The starting design is a 93-residue helical minibinder that lays its first two helices against a YdbS-like PH domain-containing protein. All the structures and binding effects described here are predicted by computation, and none has been measured in a lab.

Target sequence: MLNENVLWEGKPFNYGIPSFTRYQITERRVIVEKGIFTKRREEIQLYRIRDITLKRNLLERILKFGDITIYSTDTTTPTYMLRNIRDSINVTDLLGQAAENARVKNRAQELTEIQVQ

Starting binder sequence: SEEEMAELVARAAEAVVAYLAAGDEESLEEIARQMIEFMGLDGAEKFFDALYDEVVRRIEEDGSLPNPRAMRRRFRAMRRFFFRLLRAKRAAQ

Predicted starting complex, target first:
């Protein structure tokens, strides 16, 4: 059960065909759920995100779709692509702000832990 | 969903009308090619049919457009290009 505030959720656009992939961005992580019968769940901690890129061709720019590639220090998922995301610029901006907020919060928590020692 | 598709058609129609007014045939052709690439042959055809209806409607209803007769002529050319490409891709399968 997710105990975090969900900032955004969506599915990759599949041109009118239902998608069995769901993405969520929370205050702390990006969550990817895939599958129908056997579900897979992958998570990327926001504070570990180092770079986010958006790739769009002409039609994608017009329709406001795009592929968002996440680069992180996670050893399991160092690179992950959110595919065919609607309103991709807005989602990229939201993710970038959430990642920065998470990095700041993580640094403050680390400093507090050092001081208590 | 039908609402998501209508929104996408509206976005495409806005851009196509702008390119038609400007006479930017290269962008119109690139849009046609990318529709087929991203939507597949049947999906692109369905999307273009809806796009065509919406663009024609906007040209007819917007009295502020600078050259609607030329724009309609260019859009018919874009349609011919799209269906030539669609037919060629189907024949290659």
């Amino acid at each position: 059960m997710l105990n975090e505030n969900v900032l955004w959720e969506g599915k990759p656009f599949n041109y009118g065909i239902p998608s069995f992939t769901r993405y969520q961005i929370t205050e702390r992580r990006v969550i990817v759920e895939k599958g129908i019968f056997t579900k897979r769940r992958e998570e990327i901690q926001l504070y570990r995100i180092r770079d986010i890129t958006l790739k769009r061709n002409l039609l994608e720019r017009i329709l406001k779709f795009g592929d968002i590639t996440i680069y992180s220090t996670d050893t399991t998922t160092p690179t992950y692509m959110l595919r065919n995301i609607r309103d991709s610029i807005n989602v990229t901006d939201l993710l970038g702000q959430a990642a920065e907020n998470a990095r700041v919060k993580n640094r403050a928590q680390e400093l507090t832990e050092i001081q208590v020692q | 969903s039908e609402e998501e598709m209508a929104e996408l058609v509206a976005r495409a129609a806005e851009a196509v009308v702008a390119y038609l007014a400007a006479g930017d045939e290269e962008s119109l052709e690139e849009i046609a090619r990318q529709m087929i690439e991203f939507m597949g042959l049947d999906g692109a055809e369905k999307f273009f049919d809806a796009l065509y209806d919406e663009v024609v409607r906007r040209i007819e209803e917007d009295g502020s457009l600078p050259n609607p007769r030329a724009m309609r002529r260019r859009f018919r050319a874009m349609r011919r290009f799209f269906f030539r490409l669609l037919r060629a891709k189907r024949a290659a399968q």

The interface centres on a short, mostly hydrophobic target helix, whose Leu58, Leu59, Ile62 and Leu63 meet the binder's Leu8, Ala15, Ile31 and Met35. Target loops surround this patch. There, binder Phe38 and Met39 rest against target Tyr15, while binder Glu4 and Arg11 form salt bridges with target Arg86 and Asp87, respectively.

Each mutant is built on the best design so far, called the reference, and compared with it.

## Mutant 1: Gln34Gly

How is binding affected by Gln34Gly?

Result: Positively, according to the prediction. In helix 2, Gln34 lies against target Asn57 and Leu59 and hydrogen-bonds to the backbone of Leu58 and Leu59. Glycine hardly touches this stretch, but contacts shift elsewhere. Binder Met5 reaches target Tyr15, binder Glu37 hydrogen-bonds to Asn57, and binder Phe38 meets Leu63, although Arg11 loses some packing. Removing the side chain may let the binder settle more favorably. Gly34 is kept.

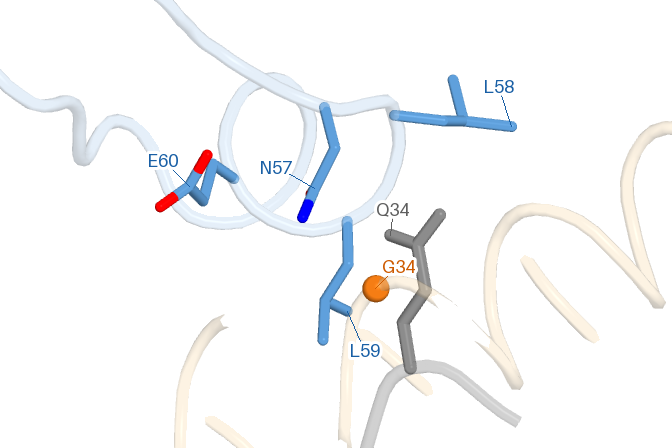
Gln34Gly beside target Asn57, Leu58 and Leu59, with the old side chain in gray, the new residue in orange and the target in blue. These views use one predicted model apiece and draw its polar contacts as dashes; the description keeps to bonds found in a majority of the models.

## Mutant 2: Gly43Met

Does Gly43Met compromise binding relative to the reference?

Result: No, predicted binding is about the same. Gly43, in helix 3, only grazes target Tyr15, whereas methionine packs against it. That extra contact apparently earns little, and the reference stands.

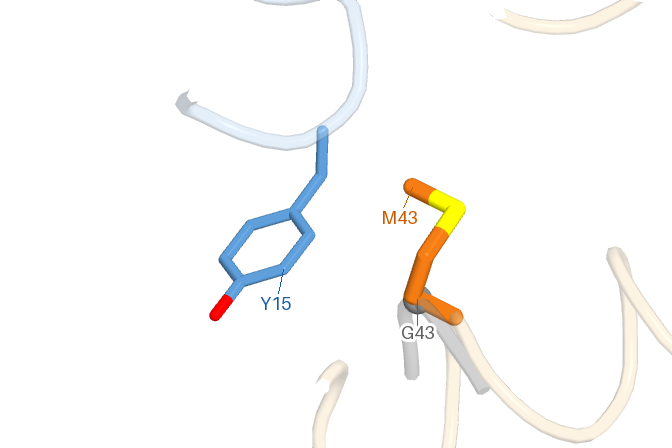
Gly43Met beside target Tyr15.

## Mutant 3: Phe38Lys

What is the net effect of Phe38Lys?

Result: A net gain in predicted binding. In the reference, this helix 2 phenylalanine sits among target Phe13, Glu60, Leu63, Phe65 and Asn84. Lysine gives up most of that packing but stays against Glu60 and forms salt bridges with both Glu60 and Asp67. A positive charge seems to suit this acidic spot better than an aromatic ring does. Lys38 is carried forward.

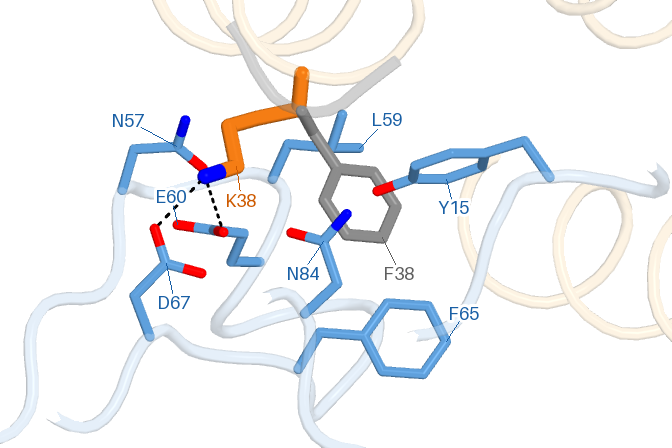
Phe38Lys with nearby target residues, including Glu60, Phe65, Asp67 and Asn84.

## Mutant 4: Arg11Val

What should we expect Arg11Val to do to the strength of binding?

Result: It is expected to weaken it. Valine keeps this helix 1 position in contact with target Ile62 and Leu63 and removes a positive charge close to target Lys64, which sounds helpful. However, binder Tyr19 loses its contact with target Leu58. That loss may outweigh any relief from repulsion, so Arg11 stays.

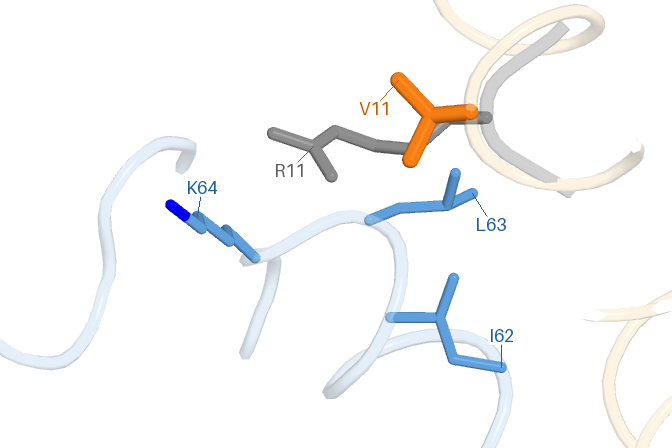
Arg11Val beside target Ile62, Leu63 and Lys64.

## Mutant 5: Leu8Met + Tyr19Ile

Suppose we introduce Leu8Met + Tyr19Ile. What happens to binding?

Result: Predicted binding decreases. Both substitutions are in helix 1. Leu8 fits against a hydrophobic cluster of target Phe13, Leu63 and Phe65, and methionine here misses Phe65. Ile19 fails to hold the contact that the longer tyrosine makes with target Leu58. Either loss could be responsible, and neither substitution is kept.

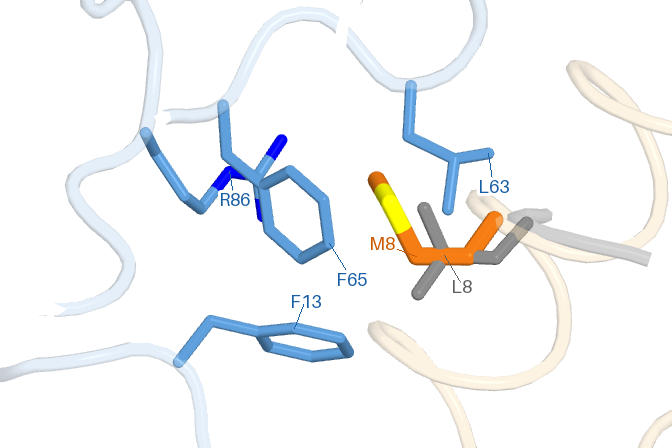
Leu8Met with target Phe13, Leu63, Phe65 and Arg86.

## Mutant 6: Glu7Ser + Met39Leu

True or false: Glu7Ser + Met39Leu changes binding very little.

Result: False; modelled binding deteriorates sharply. Glu7, in helix 1, forms a salt bridge with target Arg86 that a short, neutral serine cannot replace. In helix 2, Leu39 still touches target Tyr15, as methionine does. The broken bridge is the more visible explanation, but the two substitutions are not tested separately. Both are dropped.

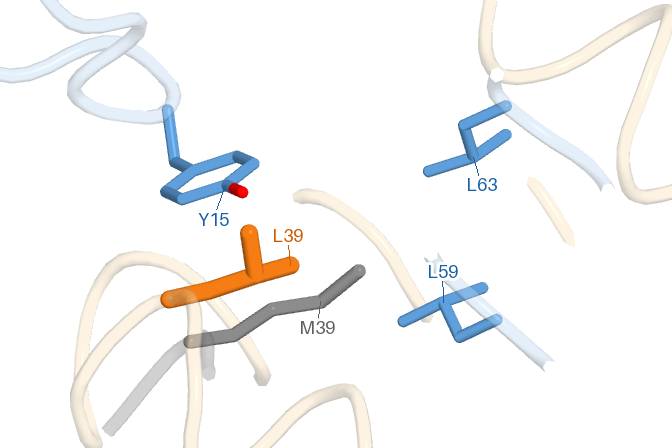
Met39Leu with target Tyr15, Leu59 and Leu63.

## Mutant 7: Leu8Phe + Lys38Glu

How is binding affected by Leu8Phe + Lys38Glu?

Result: Very negatively, in the prediction. The binder can no longer be placed reliably on the target, so its new contacts are unknown. Glutamate would put a negative charge beside target Glu60 and Asp67, and phenylalanine might crowd the cluster that accommodates Leu8. Either could upset the interface. The reference is unchanged.

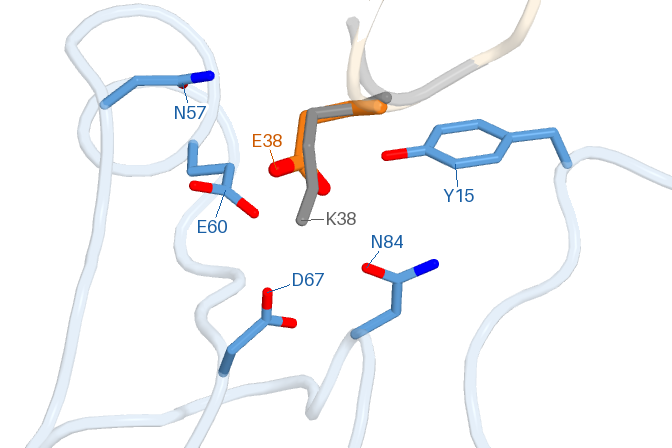
Lys38Glu near target Glu60, Asp67 and Asn84, with the mutant superimposed on the reference's pose.

## Mutant 8: Glu4Leu + Ala12Leu

Does Glu4Leu + Ala12Leu compromise binding?

Result: No, it is a predicted improvement. In the reference, both helix 1 positions make only glancing contact, and Glu4 no longer has its original salt bridge. Leu4 now packs against target Phe13 and Arg86, and Leu12 against target Leu59 and Ile62. Binder Met39 also picks up Leu59. The leucines plausibly bury more hydrophobic surface, though their separate shares are unknown. Both join the reference.

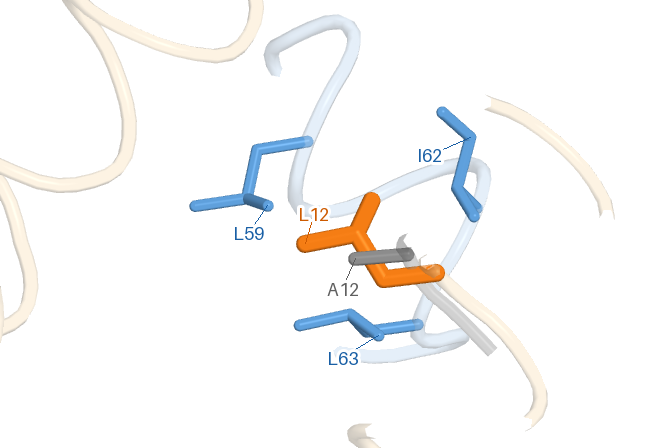
Ala12Leu beside target Leu59, Ile62 and Leu63.

## Mutant 9: Lys38Ser

What is the net effect of altering the reference with Lys38Ser?

Result: A large net loss in computed binding. Serine merely brushes the target, and the salt bridges to target Glu60 and Asp67 disappear. With no second substitution to cloud the comparison, this is good evidence that the site favors a long, positively charged side chain. Lys38 remains.

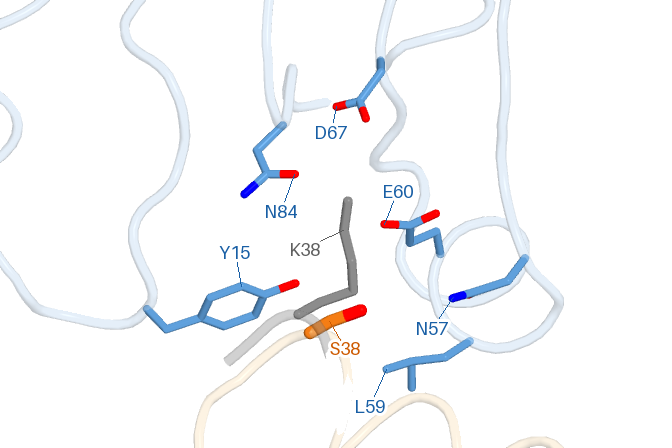
Lys38Ser with surrounding target residues, including Asn57, Glu60 and Asp67.

## Mutant 10: Arg11Pro + Glu30Arg

What would we expect Arg11Pro + Glu30Arg to do to binding, if anything?

Result: Weaken it greatly, the prediction says, and no dependable bound arrangement emerges. In the reference, Arg11 lies along target Ile62, Leu63 and Lys64, while Glu30 in helix 2 touches target Leu58. Proline lacks the backbone hydrogen-bond donor a helix relies on and could distort helix 1, although Arg30 may also contribute. Neither is adopted.

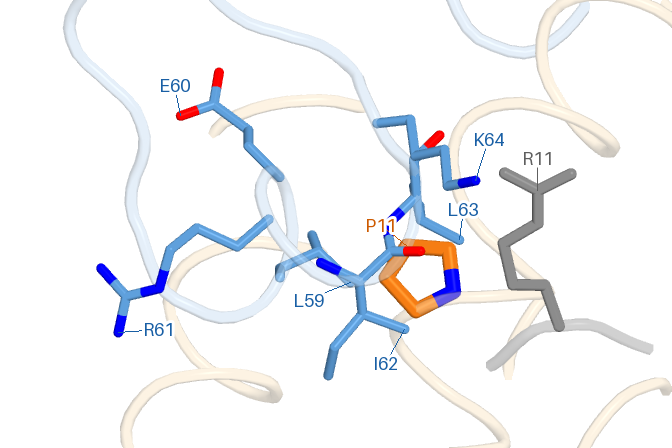
Arg11Pro near target Ile62, Leu63 and Lys64, with the mutant overlaid on the reference's pose.

## Mutant 11: Gly43Gln + Ala44Gly

What happens to binding if we introduce Gly43Gln + Ala44Gly?

Result: Predicted binding increases. In the current reference, neither helix 3 residue has a lasting contact with the target. Gln43 reaches a target loop, packing against Tyr15 and Ile17 and hydrogen-bonding to the Tyr15 backbone. Gly44 still makes no steady contact. The glutamine is the likelier contributor, since its amide can pair with exposed loop backbone, but an indirect effect of Gly44 is possible. Both are carried forward.

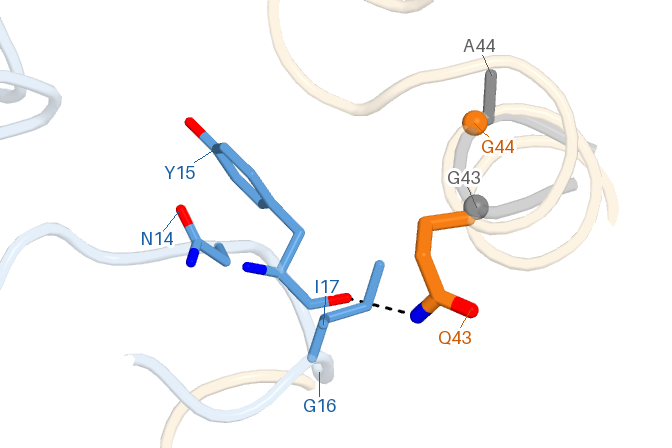
Gly43Gln + Ala44Gly beside target Asn14, Tyr15, Gly16 and Ile17.

## Mutant 12: Leu8Met + Gln43Met

True or false: Leu8Met + Gln43Met makes little difference to binding.

Result: False; predicted binding is far worse. Met8 keeps leucine's partners this time and adds target Tyr15. Met43 retains the packing against target Tyr15 and Ile17 but loses the backbone hydrogen bond. Elsewhere, binder Met5 parts from target Phe13, binder Met39 leaves Leu59, and Lys38 loses a hydrogen bond it now makes to target Asn84. The pair appears to disturb the wider fit and is discarded.

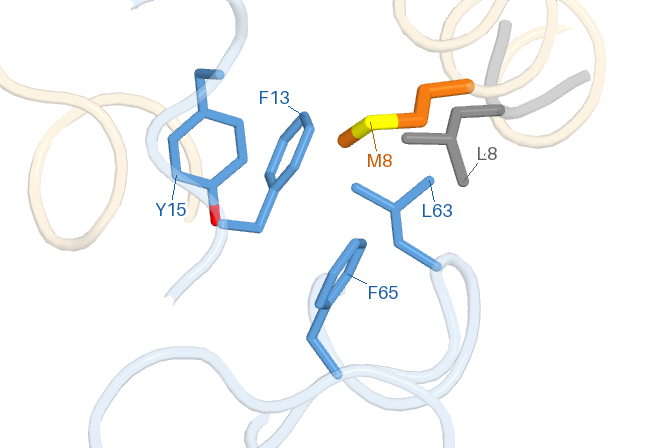
Leu8Met with target Phe13, Tyr15, Leu63 and Phe65.

## Mutant 13: Met5Ile

How is binding affected by Met5Ile?

Result: It isn't, really, as far as the prediction goes. Met5, in helix 1, rests against target Phe13 and Tyr15, while the shorter, branched isoleucine only skims that loop. This packing seems dispensable, but with nothing gained, the reference keeps Met5.

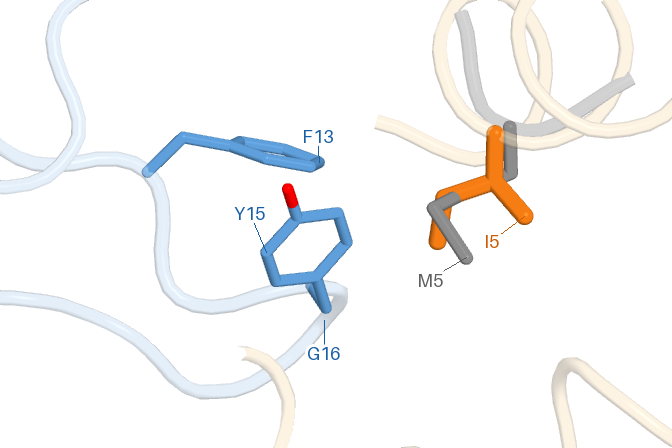
Met5Ile beside target Phe13, Tyr15 and Gly16.

## Mutant 14: Ala77Ser

Does Ala77Ser compromise binding relative to the reference?

Result: No, the two roughly match in modelled binding. Position 77 lies in helix 4, where neither alanine nor serine engages the target, so an added hydroxyl presumably has little to influence. Ala77 is retained.

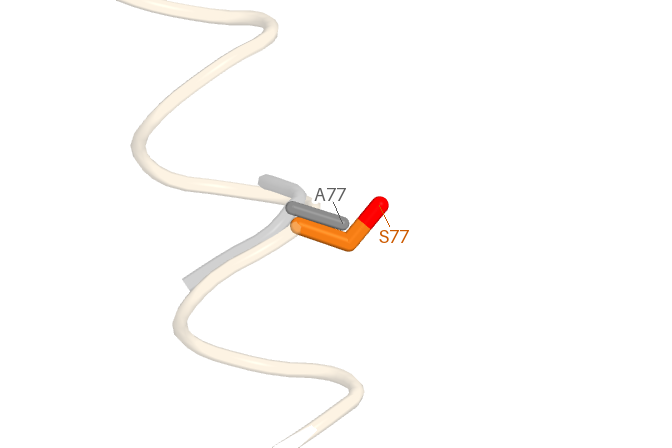
Ala77Ser, with no target residue near enough to show.

## Mutant 15: Leu8Tyr + Arg11Gln

What is the net effect of Leu8Tyr + Arg11Gln?

Result: A heavy loss in predicted binding. Tyr8 gains a hydrogen bond to target Arg86 but loses contact with Phe65, and Gln11 scarcely reaches target Ile62 and Leu63. Binder Met5 also comes away from target Phe13 and Tyr15, and Lys38 loses its hydrogen bond to Asn84. A bulky ring and reduced packing at position 11 may together unseat helix 1. The reference stands.

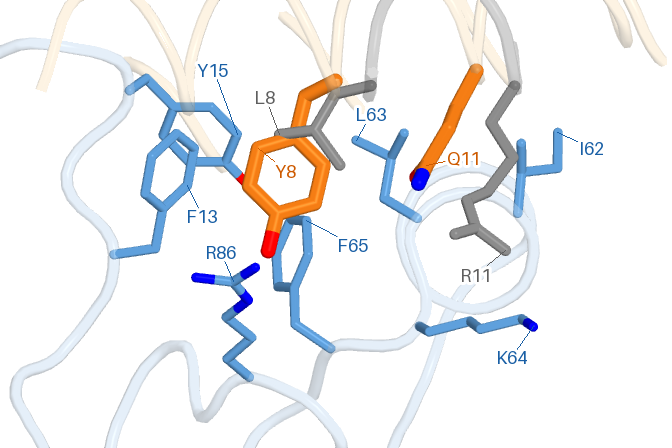
Leu8Tyr + Arg11Gln with target residues including Phe13, Ile62, Leu63, Phe65 and Arg86.

## Mutant 16: Gln43Met

What should we expect Gln43Met alone to do to binding?

Result: It is expected to weaken it, so Gln43 stays. Methionine still touches target Tyr15, but the backbone hydrogen bond and the Ile17 contact are gone, as is the bond from binder Lys38 to target Asn84. Methionine is also no better than glycine in mutant 2, which suggests that this position needs polar bonding as well as reach. The loss is smaller than in mutant 12, implying that Leu8Met adds to the damage there.

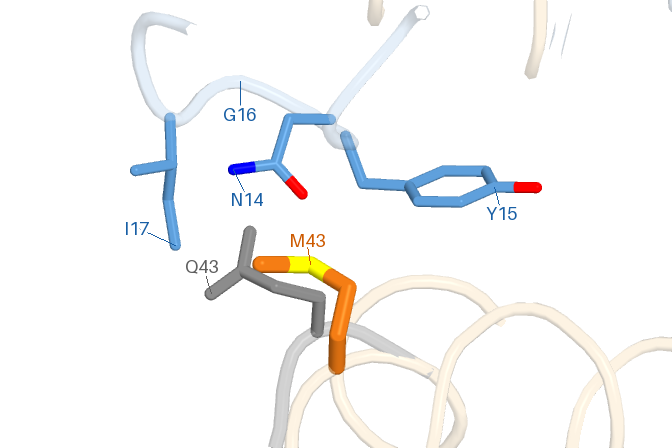
Gln43Met beside target Asn14, Tyr15, Gly16 and Ile17.

## The resulting design

The best design overall is mutant 11, which carries Glu4Leu + Ala12Leu + Gln34Gly + Phe38Lys + Gly43Gln + Ala44Gly. It is predicted to bind far better than the starting design, and its interface is modelled with confidence.

Final binder sequence: SEELMAELVARLAEAVVAYLAAGDEESLEEIARGMIEKMGLDQGEKFFDALYDEVVRRIEEDGSLPNPRAMRRRFRAMRRFFFRLLRAKRAAQ

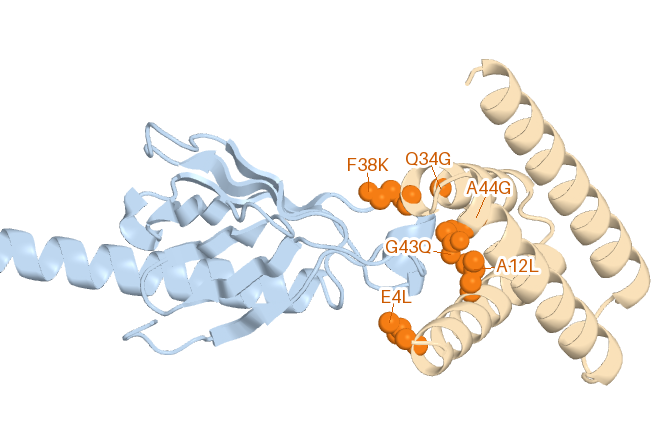
The whole final complex, with the target in pale blue, the binder in pale orange and side chains that differ from the start as orange spheres.

## What this target wants

The predictions favor a hydrophobic centre with well-matched polar contacts around it. Binder Leu8, Leu12, Ala15, Ile31, Met35 and Met39 cover the target's short helix and nearby aromatic residues, with Leu4 and Tyr19 extending the coverage. Leucine looks the safest choice at position 8. Every mutant with methionine, phenylalanine or tyrosine there fares worse, though each carries a second substitution.

Around that centre, the clearest preferences are for lysine at 38, facing target Glu60 and Asp67, and glutamine at 43, reaching the backbone of target Tyr15. Glycine is favored over glutamine at 34, and arginine over valine at 11. Keeping an acidic residue at 7, opposite target Arg86, also looks prudent.

The predictions argue against removing the positive charge at 38, trading the hydrogen bond at 43 for packing alone, or, less conclusively, putting proline in the middle of helix 1.